Client: The target is crossover junction endodeoxyribonuclease RuvC from a Bdellovibrionales bacterium: MRLIVGLDPGSLRTGYGILRLGLEGRIEYQSHGVISMPNKLEFAARLHILHQALDKLLDHWKPSEVVVEKAFLGSNVDSAFKLGHVRGICMAMATKYNCRLREMAPRAVKKAVTGYGAASKDQVALAVATWISRDTQKMGHDATDALALALAHGLLVESEDRLAQMMERNT

The starting minibinder is: SERARALAFARKQLKKLKSKKDKEFFMRILRRRAERRERFGGPEAAASFREILAALEAAFEASEEE

Folding the sequences together gives this model.
Amino acid sequence: MRLIVGLDPGSLRTGYGILRLGLEGRIEYQSHGVISMPNKLEFAARLHILHQALDKLLDHWKPSEVVVEKAFLGSNVDSAFKLGHVRGICMAMATKYNCRLREMAPRAVKKAVTGYGAASKDQVALAVATWISRDTQKMGHDATDALALALAHGLLVESEDRLAQMMERNT
Amino acid sequence: SERARALAFARKQLKKLKSKKDKEFFMRILRRRAERRERFGGPEAAASFREILAALEAAFEASEEE
Repeated sequence: MRLIVGLDPGSLRTGYGILRLGLEGRIEYQSHGVISMPNKLEFAARLHILHQALDKLLDHWKPSEVVVEKAFLGSNVDSAFKLGHVRGICMAMATKYNCRLREMAPRAVKKAVTGYGAASKDQVALAVATWISRDTQKMGHDATDALALALAHGLLVESEDRLAQMMERNT
Repeated sequence: SERARALAFARKQLKKLKSKKDKEFFMRILRRRAERRERFGGPEAAASFREILAALEAAFEASEEE
């Protein structure tokens, strides 16, 4: 069984979502939340808050896998630069705790969760809610997007594990 | 239980979703969940979700004929 943490990095907030892969294709909600990094603080202090929060989060949950959204260059250089720093902390902390790290492109996440690479945010939110049997409306987009990352990875990786197990039984 | 949560959520969503398109999208995702359960756990793992889907499909068709 796998415990998967999805991280949705942002310069002011980083969303997290935690799912467990159970037996027979079960997907079990565990937790979600948002790490707030107040705009009134200098950027370096915001990175420190993220580091401390991720340290506590990963130490508590001890996940096997961390999933982060794949970065794409935007038109705003300052925002892209800040997002790069935030993502770097997420990746370094995952490595510190010996988590398998995966990056997923937004289109790949949408396709895995909804079946459509061009799905709207509302379609993704409804799909996540349906996959975990839990209303996502009060979670906010940051947490819902983080759950979608964890879910997308879980949907893809379990197919690979099942195939490997079937191949081992033929020996 | 996973079944009890899935049933309660499905009933609530069908009442809450207003458009036919959104209801069809919701049921399509439920079918994908049932298919995954069957692929990895066989027919018995999917049975509860197949029963939920059948009940929702019947209710959806009945509401369209009104």

Consultant: All structures and binding outcomes here are computed predictions, not measurements.

Client: The first round substitutes F25L, R36Y, F40W and G41K in the binder. True or false: it binds about as well as the start?

Consultant: False; predicted binding is far worse, so the start remains our baseline. The smaller Leu25 loses target Thr114, Tyr116 and Ala127, while Trp40 loses target Ser159 and Arg162. Tyr36 trades a salt bridge with target Glu158 for packing. The lost contacts may explain the drop, but no substitution is isolated.

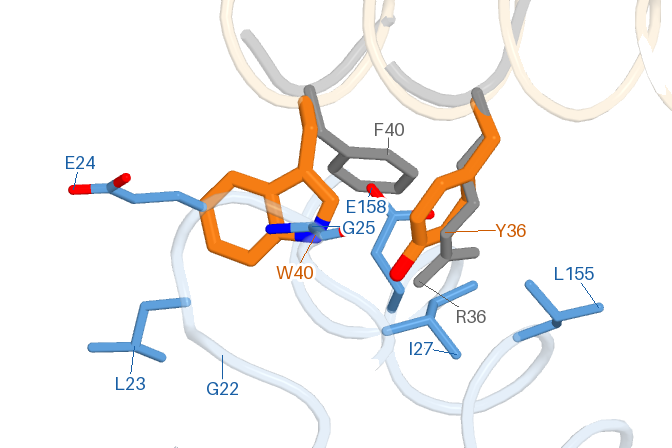
Binder R36Y and F40W near target Glu24, Gly25 and Glu158, with old side chains gray, new ones orange and target residues blue. Throughout, dashed lines are the polar contacts of just the one model drawn; some don't hold up in repeat predictions, and the text doesn't count them.

Client: Does the variant with L17I and F26L lose affinity?

Consultant: No, predicted affinity is about the same, and the baseline stays. Ile17 rests against target Leu126 as leucine does. Leu26 only grazes target Thr130, where phenylalanine packs, suggesting that this ring is dispensable.

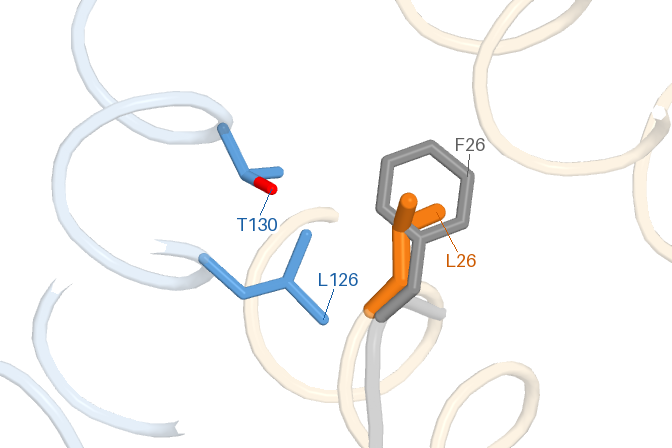
Binder F26L beside target Leu126 and Thr130.

Client: With R32M and A45K, would the binder hold on more firmly?

Consultant: No, less firmly, by prediction. Met32 gives up arginine's hydrogen bonds to the backbone of target Ala112 and Val113, and lies against Thr114 and Trp131. Lys45 adds a salt bridge to target Glu24, yet the pair still falls short.

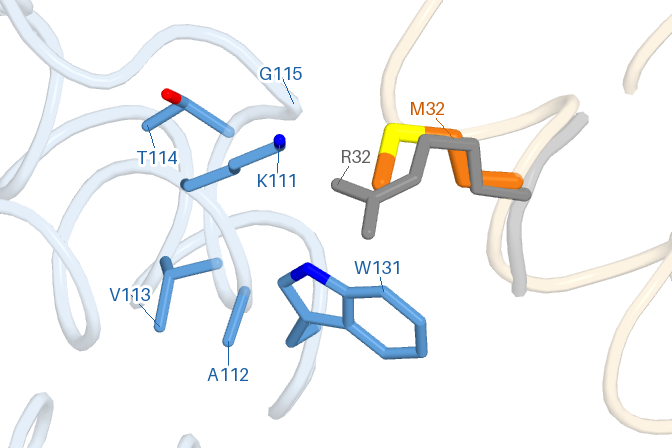
Binder R32M near target Ala112, Val113, Thr114 and Trp131.

Client: What is your best estimate for F26L, R32M, R36Y and L56A together: stronger, weaker or preserved binding?

Consultant: Stronger, by this prediction, and all four enter the baseline. In the binder's second helix, Met32 lies against target Thr114, Gly115 and Trp131, while Tyr36 covers target Gly25, Ile27, Trp131, Leu155 and Glu158. Both replace charged arginines, which may suit the partly nonpolar surface around that tryptophan. Leu26 makes only light contact, and Ala56 has no steady partner. Since Met32 and Tyr36 also appear in losing rounds, the accompanying substitutions seem to matter.

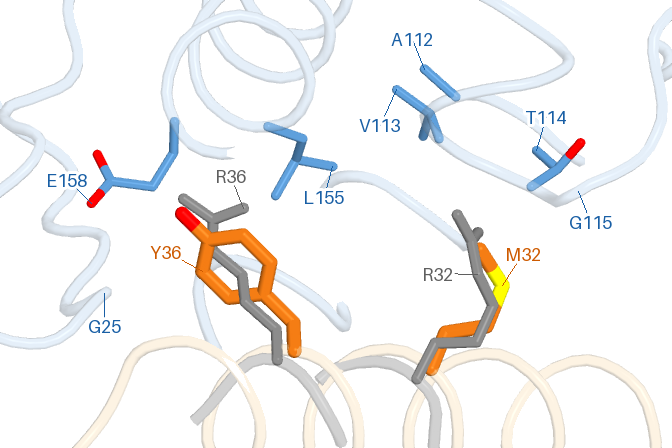
Binder R36Y and R32M near target Thr114, Gly115, Leu155 and Glu158.

Client: What do Y36S and G41K do to the strength of the complex?

Consultant: They weaken it in the model. Ser36 keeps only target Trp131 from the patch tyrosine covers, and Lys41, in a binder loop, finds no lasting contact. Losing the large ring is the likely cost, though replacing the flexible glycine could contribute.

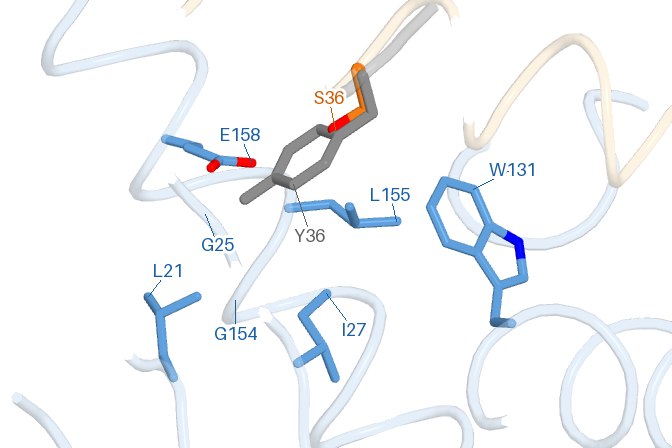
Binder Y36S facing target Ile27, Trp131, Leu155 and Glu158.

Client: True or false: the variant with K16R and R33K binds about as well as the baseline?

Consultant: False; it is predicted to bind better, and both substitutions carry forward. In the first helix, Arg16 loses lysine's salt bridge to target Asp135 but adds packing to its hydrogen bond with target Gln137. Lys33 preserves arginine's hydrogen bonds to target Ser133 and the backbone of Thr130 and Trp131. These contacts don't clearly explain the gain.

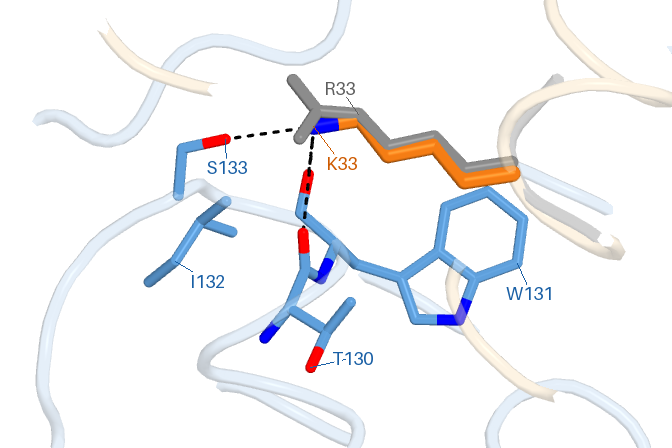
Binder R33K beside target Thr130, Trp131 and Ser133.

Client: Do Q13N and L30F cost affinity?

Consultant: Yes, predicted affinity falls. Asn13 gains a hydrogen bond to target Asp135, but binder Arg16 loses its own to target Gln137. Phe30 meets only target Thr130, as leucine does, so its extra bulk seems to buy nothing.

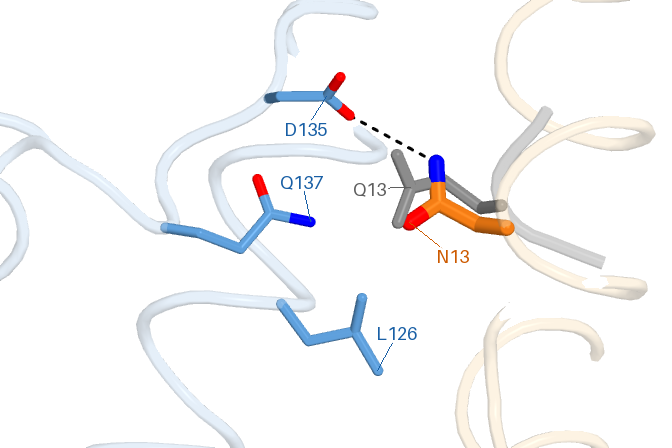
Binder Q13N near target Leu126, Asp135 and Gln137.

Client: Would R5E, K12R, G41A and G42T give a firmer hold?

Consultant: No, a looser one is expected. Glu5 and Ala41 remain on the fringe, Arg12 has no steady partner, and Thr42 gains contact with target Glu24. The contacts don't explain the loss; perhaps the binder's loop benefits from glycine's flexibility.

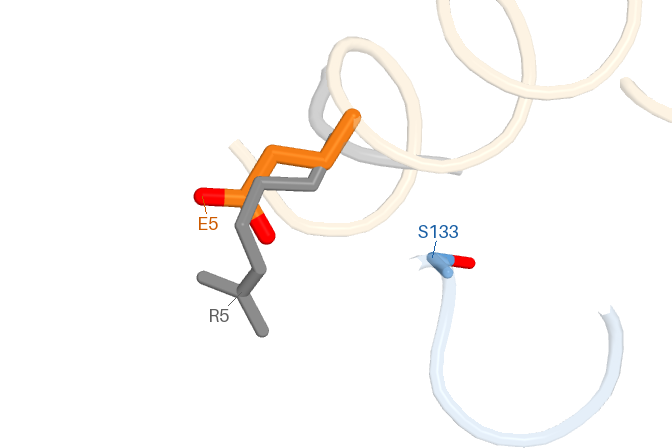
Binder R5E near target Ser133.

Client: How do you estimate A6V, F9Y, R37Y and F40M affect binding?

Consultant: They weaken it greatly, by this prediction. Tyr9 gains hydrogen bonding to target Thr130 but loses Arg134. Tyr37 bonds to the target backbone at Ile27 instead of Glu24, Met40 loses target Ser159, and Val6 stays marginal. The new hydrogen bonds apparently cannot make up for the original fit.

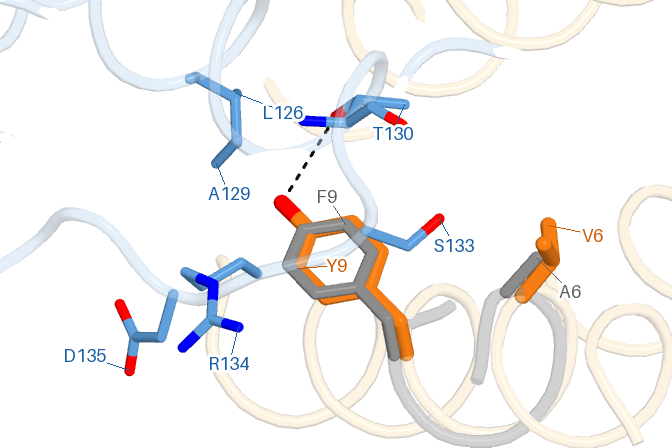
Binder F9Y and A6V near target Ala129, Thr130, Ser133 and Arg134.

Client: What do F9M, L26M, I29L and L30F do to the complex?

Consultant: They sharply weaken predicted binding. Met9 loses target Thr130 and Ser133, and Leu29 shifts from target Trp131 toward Leu126. Met26 settles against target Leu126, and Phe30 stays on target Thr130. All remain hydrophobic, so shape probably matters here, including the flat ring at 9 and isoleucine's branching at 29.

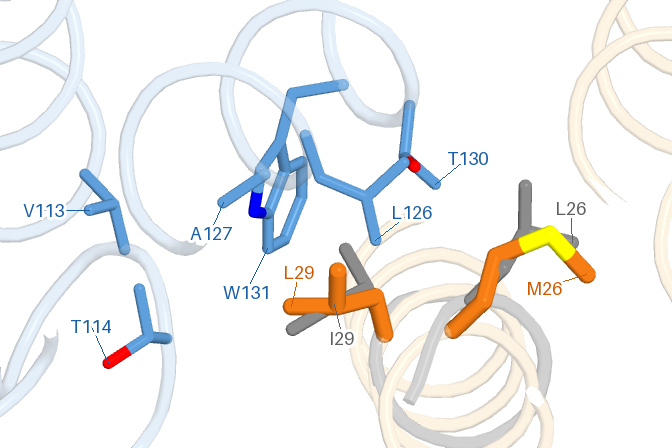
Binder I29L and L26M near target Leu126, Thr130 and Trp131.

Client: True or false: E2Q with R39Y leaves binding about equal?

Consultant: False; modelled binding is worse. Neutral Gln2 still touches target Arg26 but loses glutamate's salt bridge. Tyr39 gains packing and a backbone hydrogen bond with target Arg162, which may be too little to replace the charge pair.

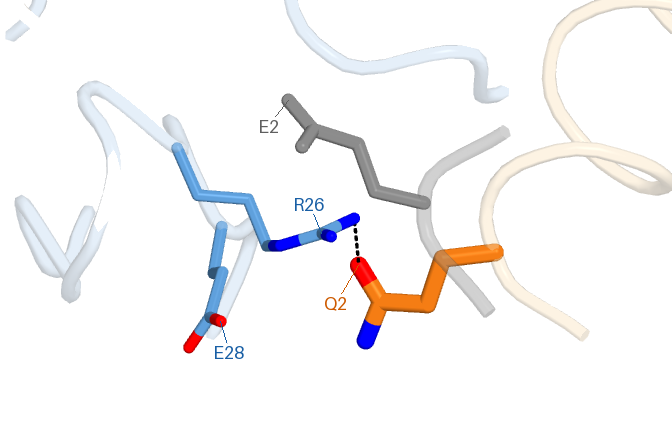
Binder E2Q near target Arg26 and Glu28.

Client: Does the variant with E2S, F25Y, M32E and R37A lose affinity?

Consultant: Yes, the predicted loss is large. Ser2 and Ala37 both let go of target Arg26, and Ala37 also loses the backbone bond to target Glu24. Charged Glu32 merely brushes target Trp131, where methionine packs. Tyr25 gains a bond to the backbone of target Gln123 but loses Ala127. Several losses probably add up.

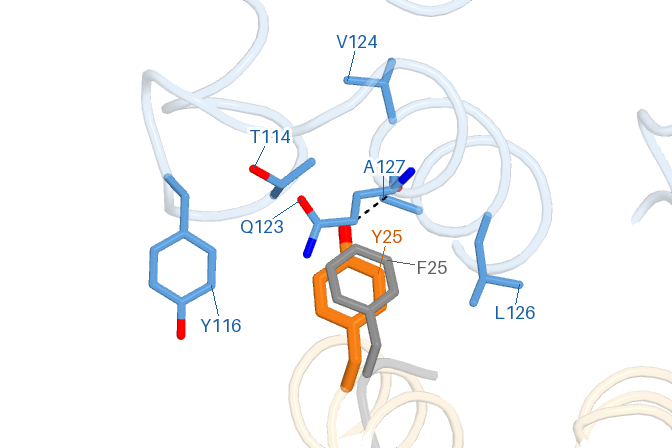
Binder F25Y near target Thr114, Gln123, Leu126 and Ala127.

Client: With F9A and M32R, would the binder grip more firmly?

Consultant: No, far less firmly in the model. Ala9 is too short to reach target Ala129, Thr130, Ser133 and Arg134. Arg32 regains a backbone bond to target Ala112, but both it and binder Ile29 lose target Trp131. Removing the ring plausibly costs much, though this round doesn't isolate it.

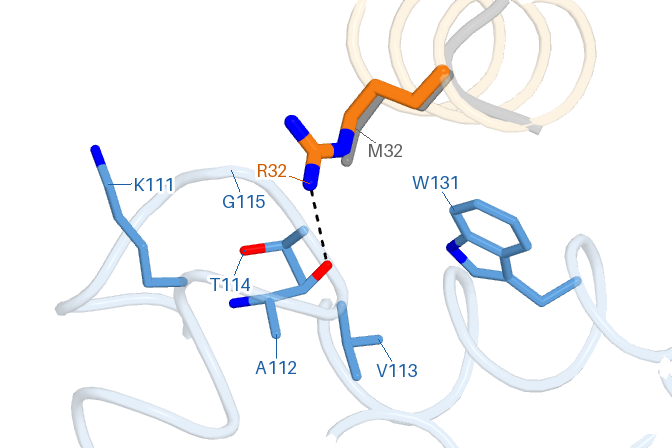
Binder M32R near target Ala112, Thr114 and Trp131.

Client: What is your estimate for R16E, F25Q, I29T and L30Y?

Consultant: Much weaker predicted binding. Gln25 exchanges phenylalanine's broad packing for a backbone hydrogen bond to target Thr114, which the smaller binder Thr29 no longer reaches. Glu16 still bonds to target Gln137, and Tyr30 stays on target Thr130. Polar side chains at 25 and 29 seem poorly matched to this largely nonpolar patch.

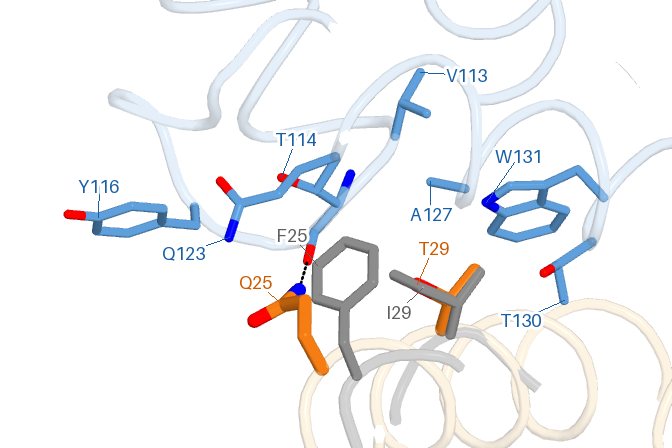
Binder I29T and F25Q near target Thr114, Ala127 and Trp131.

Client: What do M32E, R37Q, R39A and F40Q do to binding strength?

Consultant: They are predicted to reduce it greatly. Glu32 only skims methionine's patch, and Gln37 loses the backbone bond to target Glu24. Gln40 leaves target Glu158, Ser159 and Arg162 for Glu24 and Gly25, while Ala39 stays peripheral. The second helix appears to lose several footholds together.

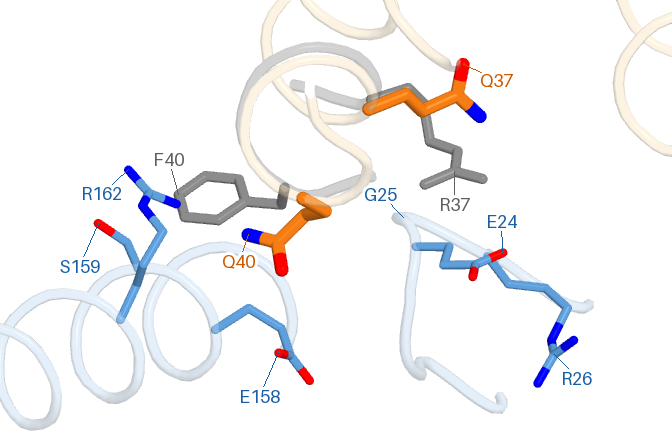
Binder F40Q and R37Q near target Glu24, Gly25, Glu158 and Arg162.

Client: True or false: a variant with D22F, R28M, K33Q and F40Y roughly matches the baseline?

Consultant: False; it is expected to bind worse. Gln33 keeps the backbone bond to target Thr130 but loses lysine's bonds to target Trp131 and Ser133. That may outweigh the hydrogen bond Tyr40 adds to target Ser159. Phe22 and Met28 hardly engage the target.

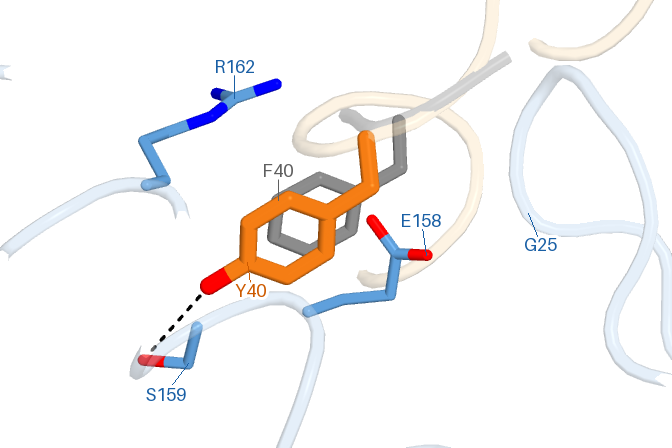
Binder F40Y beside target Glu158, Ser159 and Arg162.

Client: Is affinity lost with L30F and K33E?

Consultant: Yes, a great deal, by prediction. Phe30 keeps leucine's contact with target Thr130. Glu33 still touches target Trp131 but loses all of lysine's hydrogen bonds. Backbone carbonyl oxygens need a donor, and glutamate offers a negative charge instead, a likely reason for the drop.

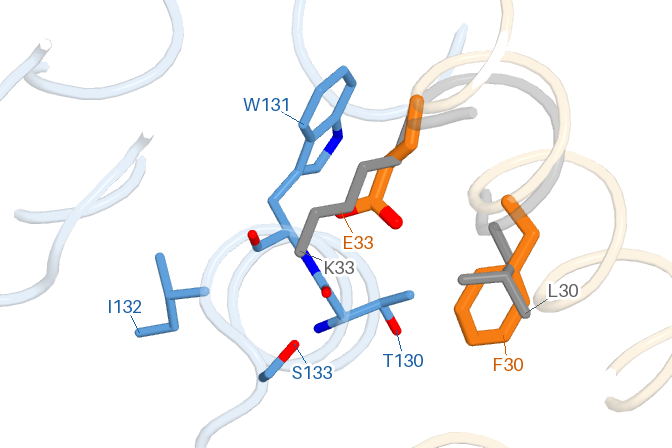
Binder K33E and L30F near target Thr130, Trp131 and Ser133.

Client: Would A6S with L30F hold the target more firmly?

Consultant: No, less firmly, as modelled. Ser6 adds a hydrogen bond to target Ser133, and Phe30 again meets target Thr130, so the contacts leave the loss unexplained. Every round so far containing L30F fares worse, which casts suspicion on it without isolating it.

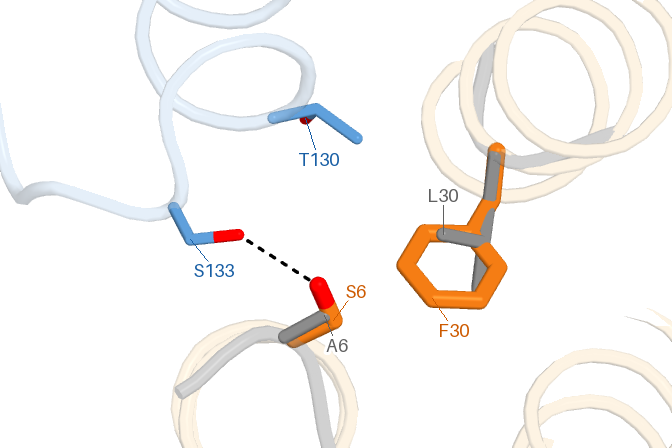
Binder L30F and A6S beside target Thr130 and Ser133.

Client: Could you estimate the effect of D22E, I29L, L30F and Y36N?

Consultant: Computed binding is far weaker. Leu29 again loses target Trp131. Asn36 hydrogen-bonds to target Glu158 but gives up tyrosine's packing against target Gly25, Ile27 and Leu155. Neither Glu22 nor Phe30 adds a partner. Thinner packing around the target's tryptophan is a plausible cause.

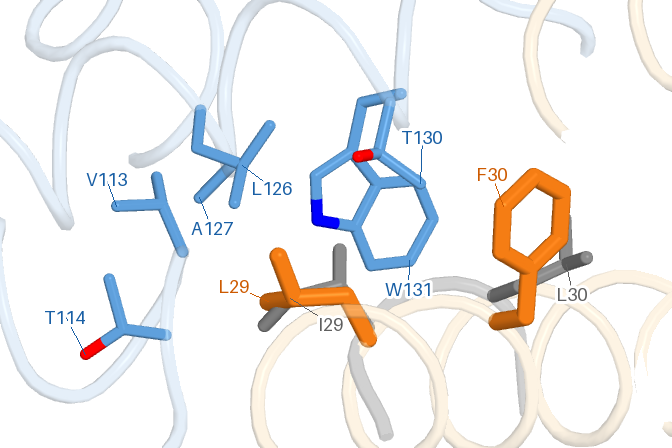
Binder I29L and L30F near target Thr114, Thr130 and Trp131.

Client: Which design comes out best overall?

Consultant: The baseline from round six, carrying K16R, F26L, R32M, R33K, R36Y and L56A. It is predicted to bind better than the start, with a confidently modelled interface. Its sequence is: SERARALAFARKQLKRLKSKKDKEFLMRILRMKAEYRERFGGPEAAASFREILAAAEAAFEASEEE

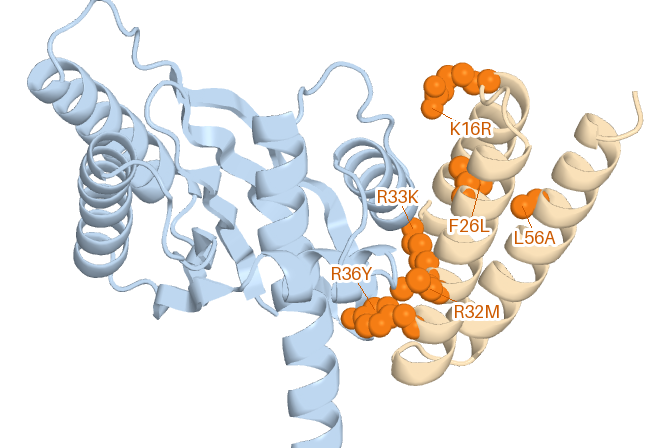
The whole final complex, with the target pale blue, the binder pale orange and side chains that differ from the start as orange spheres.

Client: So what does this target want from a binder?

Consultant: The predictions favor closely fitted nonpolar side chains along the target helix bearing Leu126, Thr130 and Trp131. The binder supplies rings at Phe9 and Phe25, branched chains at Ile29 and Leu30, and Met32 in combination with Tyr36. The rings of binder Tyr36 and Phe40 extend the interface toward target Leu155, Glu158 and Arg162.

Around that packing, they favor a positive hydrogen-bond donor at binder position 33 facing the target backbone. They also favor binder Arg37 against the backbone of target Glu24, binder Glu2 paired with target Arg26, and binder Arg16 on target Gln137.

They disfavor shrinking the rings at 9, 25 and 36, polar replacements at 25 and 29, leucine at 29, aromatic bulk at 30, negative charge at 32 or 33, and trading broad packing for an extra hydrogen bond. Because every round combines substitutions, each preference remains an inference.